# Side-chain changes in a minibinder against a metal-dependent phosphohydrolase

Target, a metal-dependent phosphohydrolase from Thermoanaerobacteraceae (possibly one domain of it): MEVYNYSEYYLIKHLMTSLKHYHYITYLHSIRVAKLTYLVSKKLGLPKEEQIYNCKGGLLHDIGKVLVPVAILDKPGSLTELEYEFVKIHPSYGAEMLKIFPSLKDLIPGVLYHHERLDGSGYPFGVSIIPLNAQIIGICDSFDAMTTKRPYNEKRLKSIHEAIFELKTQPQKYNYKIVEALEEVLWDKKGDQQHFISIRDVQN

Starting binder, 81 residues: MRRRRFLKRMFAGFVDFLIRSQRKIFRSLNPSERVFLLSLYIGLAQLALRRGEMSRRTRRKARRFLRRLRRERRYYRRLVR

Co-folded model of the target and the binder:
Amino acid sequence: MEVYNYSEYYLIKHLMTSLKHYHYITYLHSIRVAKLTYLVSKKLGLPKEEQIYNCKGGLLHDIGKVLVPVAILDKPGSLTELEYEFVKIHPSYGAEMLKIFPSLKDLIPGVLYHHERLDGSGYPFGVSIIPLNAQIIGICDSFDAMTTKRPYNEKRLKSIHEAIFELKTQPQKYNYKIVEALEEVLWDKKGDQQHFISIRDVQN
Amino acid sequence: MRRRRFLKRMFAGFVDFLIRSQRKIFRSLNPSERVFLLSLYIGLAQLALRRGEMSRRTRRKARRFLRRLRRERRYYRRLVR
């Protein structure tokens, strides 16, 4: 019989290490989203503990992709409709993974709802009432997906201006105050090029 | 039918991943940390067995893995007492 104290820190650390070993590109994406989510939360004036809470949600938002075969995650070109349906399981499976551990339970909303959109066009449930942390994570996730090279995305990467413009012109999907905060984060940090350089760009 | 085959493939890969990643991370841990990691992977293996669509072969592999994890956790629990 063992008595041990599961800490949130060790669970997040080991889950992120597992994701890193499974799919390094998704791990790096999760790190970037966590950083953006933290900075956006700060720009919105949220309390420090909520900034950290949102950062943790960003770290874990894609943890359910450990169920998705690497061959699909790395597939060149477009996913088939069936493949895409299976990728779309990751928010639900990630939530189930966190549900195992009482200390991670509060992080579930950001993981489960980060693909929901305000007009109900998202997944997995198609709800329009979305927790604030999931709204922030979802916007930062969408921005990173538009501006960072991925194996299966043959479309031209969007510039920061193009990505922000696309988000701003869809207020029915994306909370405009969060998009404005993201824009301010990115422009306040223009002198610091780390926010604009993807890991793929540095390695090439 | 294609969905069912995809699900079986996904969960077969997930079980293989759990086995590989547990082993890789485990090597660098002290006995106390090992108990913690083993408890994490027991939970993940149980989740896969509850929720997963698996072939008979994959389910057997996952059950063997779960038995090994429980046996190892008992061993390391004694070491840390």

The site was largely helical. The binder's first helix lay against target residues that included F86, L67, V66 and Y22, while its second reached Y6, H14 and a mostly nonpolar patch formed by Y93, E96, M97, I100 and F101. Every structure and binding outcome here was computed rather than measured.

Each variant was made from, and compared with, the best design at that point, called the parent sequence. Changes always refer to binder residues.

## L47W

Binder L47, in the second helix, packed against target Y93, E96, M97 and I100. With L47W, engagement with the target was predicted to be greatly enhanced. Tryptophan kept all four partners, reached target L67 and hydrogen-bonded to E96. Its broad ring and NH donor probably suited a greasy patch with an acidic edge. This variant became the parent sequence.

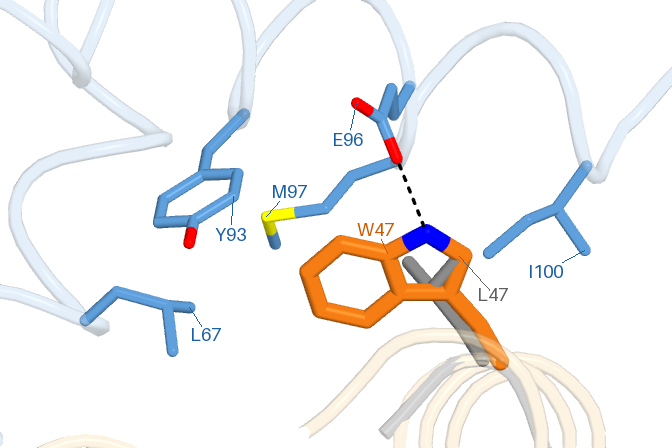
L47W beside target L67, Y93, E96, M97 and I100, with the old side chain in gray, the new one in orange and target residues in blue. These views use one predicted model apiece and draw its polar contacts as dashes; the text follows the consensus of the predictions, so the two can differ.

## F11H

Binder F11, in the first helix, rested on target L67 and Y93. Swapped into the parent sequence, F11H severely impaired predicted binding. Histidine hydrogen-bonded to Y93 but gave up the packing, and binder W47 and R51 lost their polar bonds to target E96. One hydrogen bond was apparently poor compensation for a hydrophobic ring, and F11 stayed.

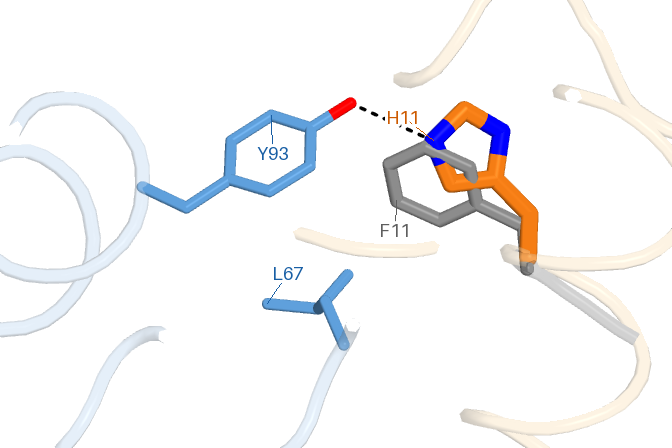
F11H with target L67 and Y93.

## R3A/F36E/L40F

Binder R3 formed a salt bridge with target E85 and lay against F86. In the second helix, F36 covered target Y6 and Y10, while L40 sat among L11, H14, L15 and F101. Predicted binding after R3A/F36E/L40F was sharply reduced. A3 and E36 only grazed the target, and F40 no longer touched L11. Losing a charge pair and aromatic packing could both have mattered, but the effects could not be separated. None of the changes was kept.

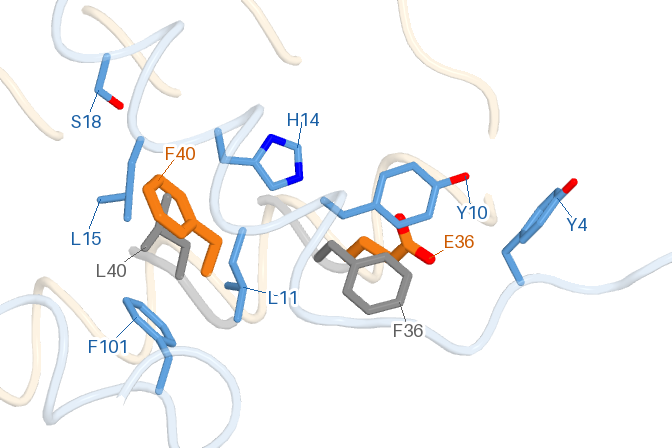
L40F and F36E near target Y10, L11, H14, L15 and F101.

## F6M/F11W

In the first helix, binder F6 contacted target I72 and F86, and F11 contacted L67 and Y93. Once the binder took on F6M/F11W, its modelled engagement was enhanced. M6 added target L82, which binder R2 now touched too, and W11 retained both partners. Flexible methionine may have fitted better, or the larger ring may have covered more surface. Both changes were carried forward, with neither tested alone.

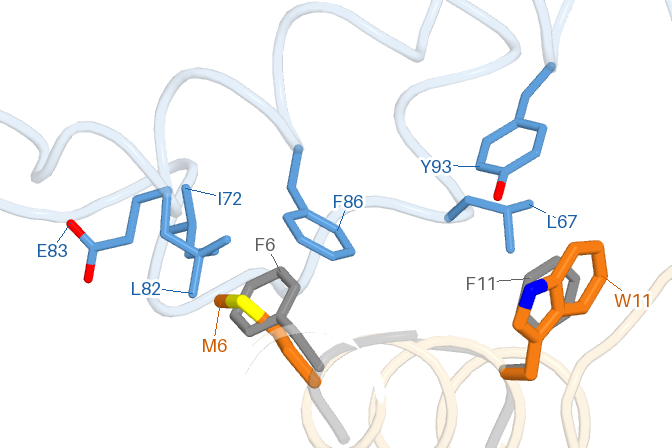
F6M and F11W among target L67, I72, L82, F86 and Y93.

## W47F/E53T

Binder W47 spanned target L67, Y93, E96, M97 and I100 and hydrogen-bonded to E96, whereas E53, in a loop, had no stable contact. Introducing W47F/E53T weakened computed binding. F47 lost Y93 and the hydrogen bond, and T53 made no stable contact either. The smaller ring, lacking a donor, was the likelier cause, though it was not isolated. The parent sequence was retained.

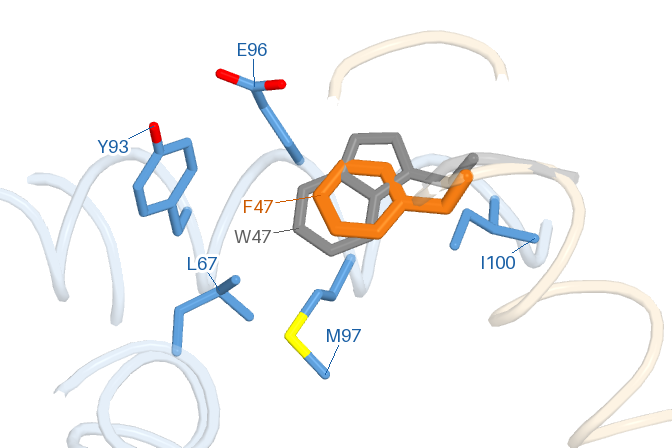
W47F against target L67, Y93, E96, M97 and I100.

## L7Q

Binder L7, in the first helix, leaned on target F86. Binding after L7Q was predicted to be about the same. Glutamine also packed against F86, suggesting that its methylene groups could stand in for leucine here. The variant did not replace the parent sequence.

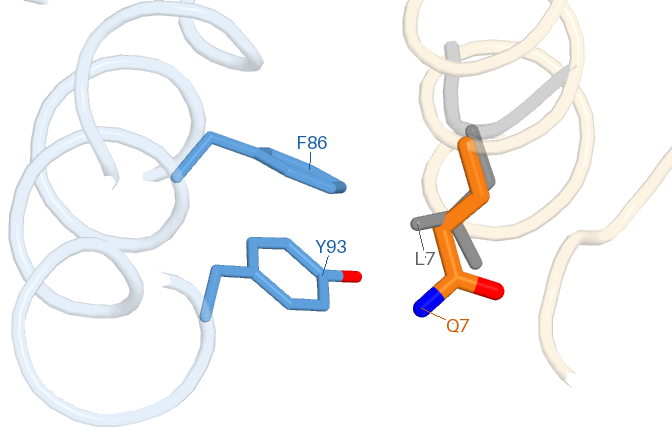
L7Q near target F86 and Y93.

## M6A/F17L/G43Q

Binder M6 touched target I72, L82 and F86, and F17 touched S18, Y22 and V66. G43, in the second helix, just brushed I100 and F101. With M6A/F17L/G43Q, engagement was expected to be heavily impaired. A6 kept only F86 and L17 lost S18, although Q43 now packed against I100 and F101. Shrinking two hydrophobic side chains may have outweighed that gain, or glutamine may have crowded the interface. The variant was discarded.

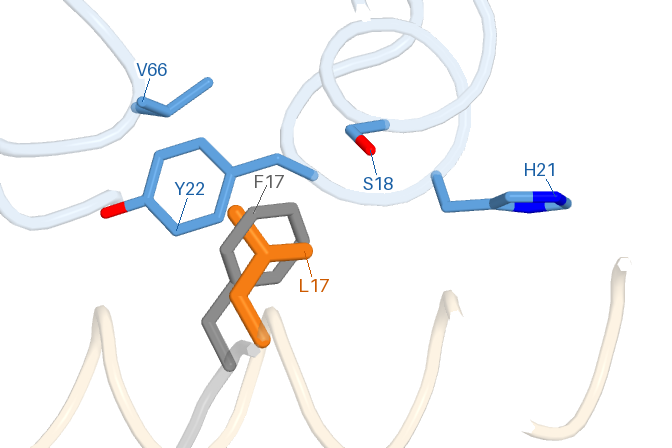
F17L with target S18, H21, Y22 and V66.

## L37M/L40E

In the second helix, binder L37 lay on target H14, and L40 contacted L11, H14, L15 and F101. Placed in the parent sequence, L37M/L40E greatly weakened predicted binding. M37 still touched H14, while E40 hydrogen-bonded to it and lost L15. Putting a carboxylate among nonpolar side chains probably cost more than the bond returned, although L37M may have contributed. Both leucines stayed.

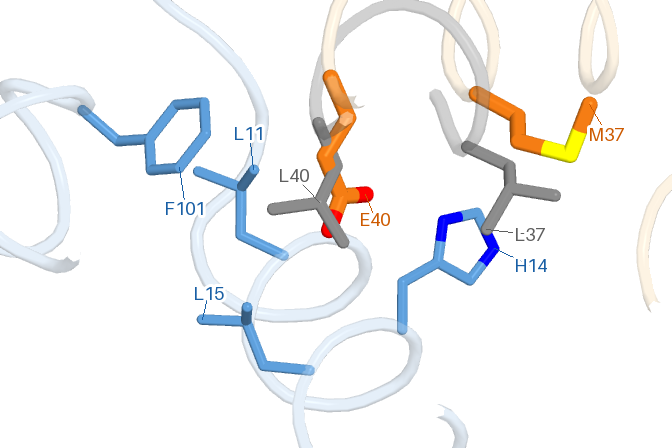
L40E and L37M beside target L11, H14, L15 and F101.

## G13N

Binder G13, in the first helix, had no lasting target contact. Computed binding after G13N was essentially unchanged. Asparagine found no partner either, so this position seemed to contribute little directly, despite some contacts shifting elsewhere. The change was not adopted.

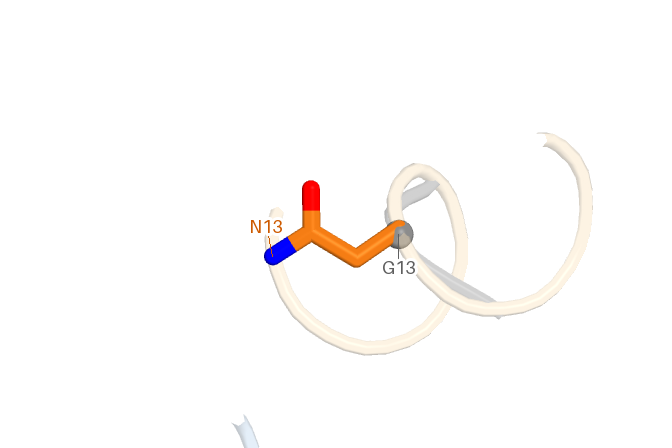
G13N, with no target residue close enough to be drawn.

## S32E/F36M

Binder S32, in the second helix, made no stable contact, while F36 packed against target Y6, S7 and Y10. When the binder took on S32E/F36M, its predicted engagement was preserved. E32 gained no partner, and M36 held both tyrosines while losing S7. A nonaromatic hydrophobic side chain thus appeared adequate at position 36. The parent sequence remained as it was.

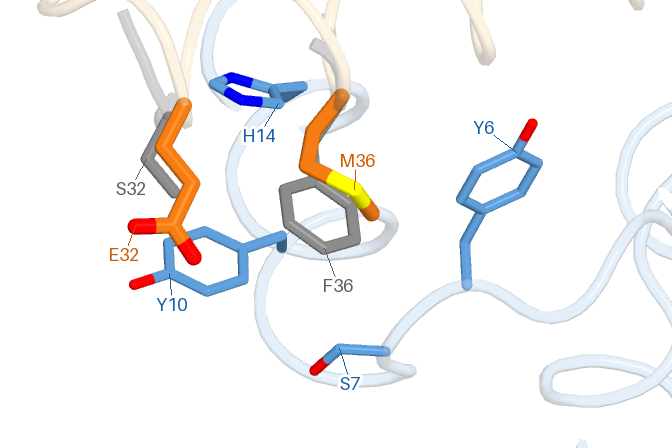
F36M and S32E near target Y6, S7, Y10 and H14.

## W11Y/F14V/S32I

Binder W11 rested on target L67 and Y93, F14 lay one turn along on V66 and L67, and S32 had no regular partner. Swapping in W11Y/F14V/S32I drastically impaired modelled binding. No reliable bound arrangement emerged, so new contacts could not be read. Reducing two aromatic side chains around target L67 was one plausible cause. The changes were dropped.

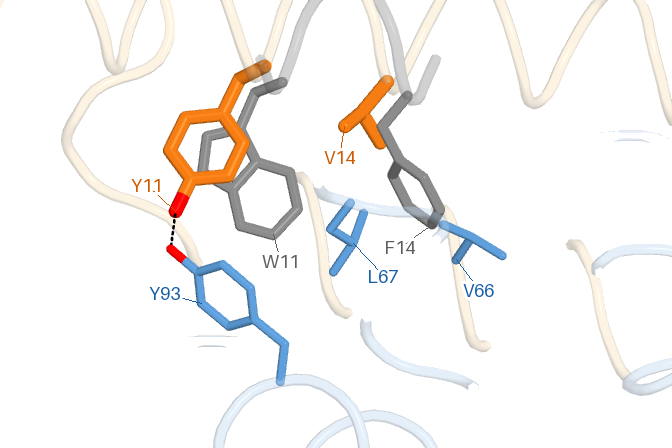
F14V and W11Y with target V66, L67 and Y93.

## L7Q/D16N/L37F

Binder L7 touched target F86 and L37 touched H14, while D16, in the first helix, had no stable contact. Predicted binding after L7Q/D16N/L37F was much as before. Q7 and F37 kept the same partners, and N16 gained none. The ring at position 37 seemed to offer little beyond leucine, and the variant was set aside.

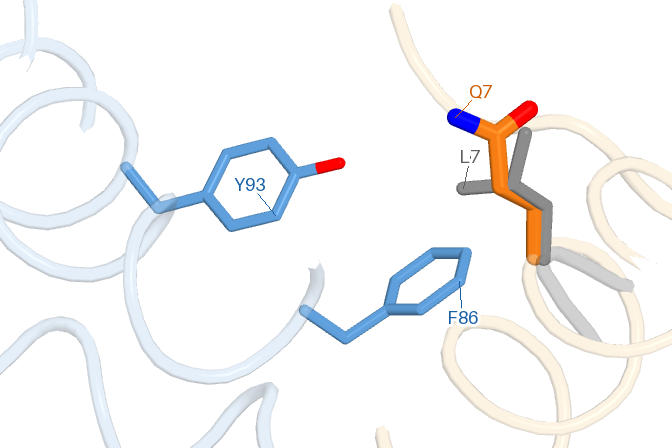
L7Q beside target F86 and Y93.

## L7Q/R9Y/S32V

Binder L7 packed against target F86, whereas neither R9 in the first helix nor S32 in the second had a steady partner. With L7Q/R9Y/S32V, engagement was predicted to be enhanced. Q7 kept F86, Y9 packed against target P69, and V32 reached target Y10, as did binder E33. Since L7Q alone had been neutral, the gain probably came from the added packing at position 9, position 32 or both. All three changes entered the parent sequence.

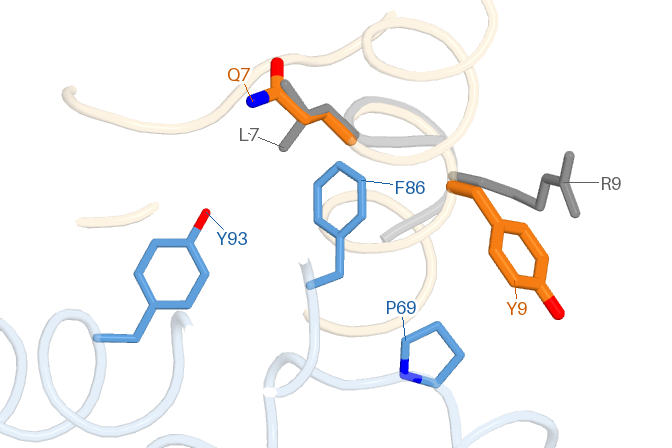
L7Q and R9Y near target P69, F86 and Y93.

## F17L

Binder F17, in the first helix, contacted target S18, Y22 and V66. Swapped in alone, F17L impaired computed binding. Leucine again missed S18, and binder V32 lost target Y10. The aromatic ring probably filled this space more completely, so F17 stayed.

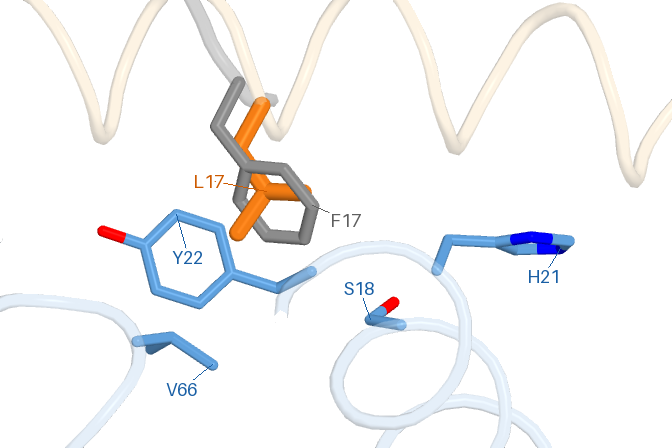
F17L against target S18, H21, Y22 and V66.

## W47R

Binder W47 covered target L67, Y93, E96, M97 and I100, with its hydrogen bond to E96. Predicted binding after W47R was greatly reduced, and the binder could not be placed with confidence. Arginine could in principle pair with E96, but it was presumably a poor substitute for a broad ring over the nonpolar residues. W47 was retained.

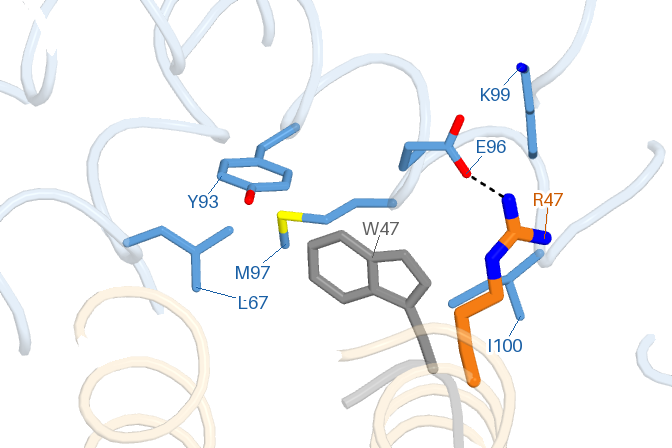
W47R among target L67, Y93, E96, M97, K99 and I100.

## R3G/E33F/L40I

Binder R3 paired with target E85 and touched L82 and F86. E33, in the second helix, paired with target K13, lay against Y10 and made a backbone hydrogen bond with H14. L40 contacted target L11, H14, L15 and F101. With R3G/E33F/L40I, engagement was expected to be severely impaired. The prediction gave no dependable complex. Removing two salt bridges, putting glycine in a helix or altering the branching at position 40 could each have contributed. None was carried forward.

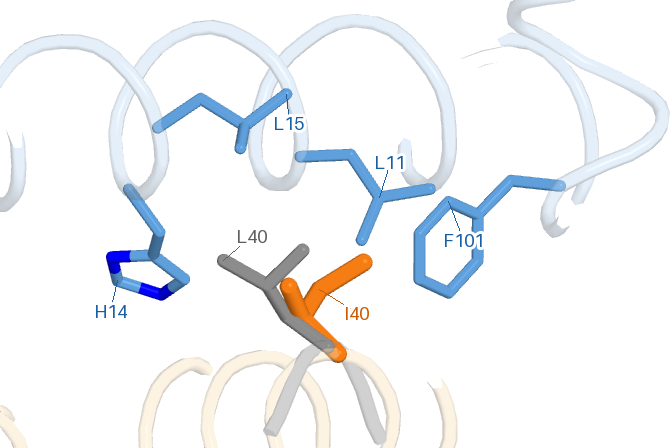
L40I, laid onto the earlier design's pose, with target L11, H14, L15 and F101.

## L44E

Binder L44, in the second helix, packed against target M97. Introducing L44E greatly weakened modelled binding, leaving no trustworthy placement of the binder. A charge facing methionine, near target I100 and F101, was probably costly to bury. L44 stayed.

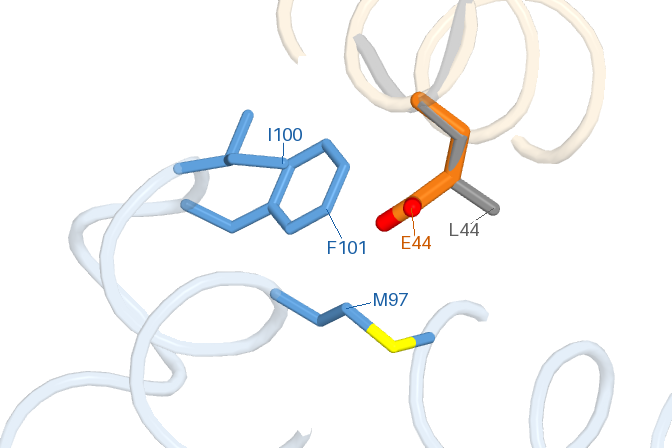
L44E, laid onto the earlier design's pose, near target M97, I100 and F101.

## R2L/F17K

Binder R2, in the first helix, only skimmed target L82, while F17 lay against S18, Y22 and V66. Computed binding after R2L/F17K was sharply reduced. L2 had no stable contact, K17 kept only Y22, and binder R3 lost its salt bridge to target E85. Losing the ring at position 17 fitted the F17L result, though R2L may also have disturbed its neighbour. The variant was not kept.

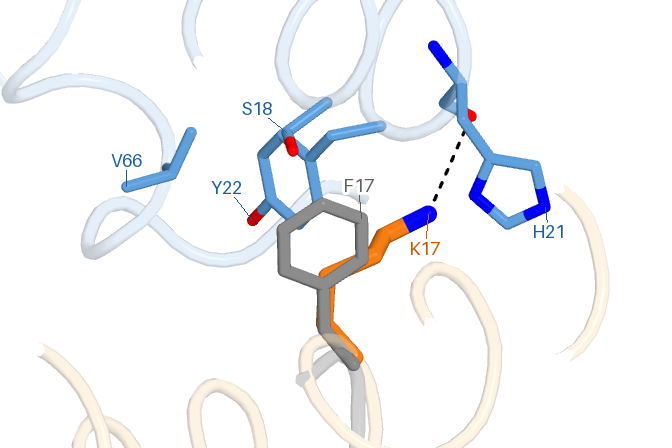
F17K with target S18, H21, Y22 and V66.

## What the target wants from a binder

The best design carried F6M, L7Q, R9Y, F11W, S32V and L47W. It was predicted to bind far better than the starting binder, with a confidently modelled interface.

Final sequence: MRRRRMQKYMWAGFVDFLIRSQRKIFRSLNPVERVFLLSLYIGLAQWALRRGEMSRRTRRKARRFLRRLRRERRYYRRLVR

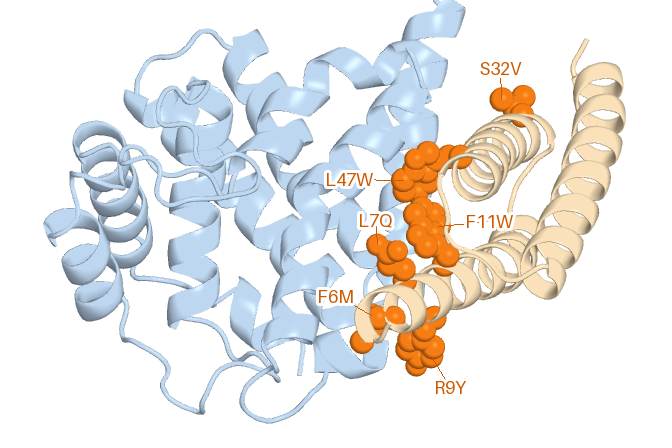
The whole final complex, with the target in pale blue, the binder in pale orange and side chains that differ from the start as orange spheres.

The predictions favored broad hydrophobic coverage from both binder helices. The clearest preference was tryptophan at binder position 47, spanning the patch around target M97 and hydrogen-bonding to E96. They also favored a large hydrophobic ring at 11 over target L67 and Y93, phenylalanine at 17 against S18, Y22 and V66, and leucine at 44 against M97. Binder M6, F14 and L40 looked worth keeping, though they were only changed in combination, and M10 packed widely but went untested.

Around this core, the favored design added Y9 on target P69 and V32 on target Y10, and had salt bridges from binder R3, E33 and R51 to target E85, K13 and E96, respectively. Binder positions 7, 13, 36 and 37 appeared more forgiving. The predictions argued against trimming the core aromatics or putting charges at 17, 40, 44 or 47, and against trading hydrophobic packing for a lone hydrogen bond.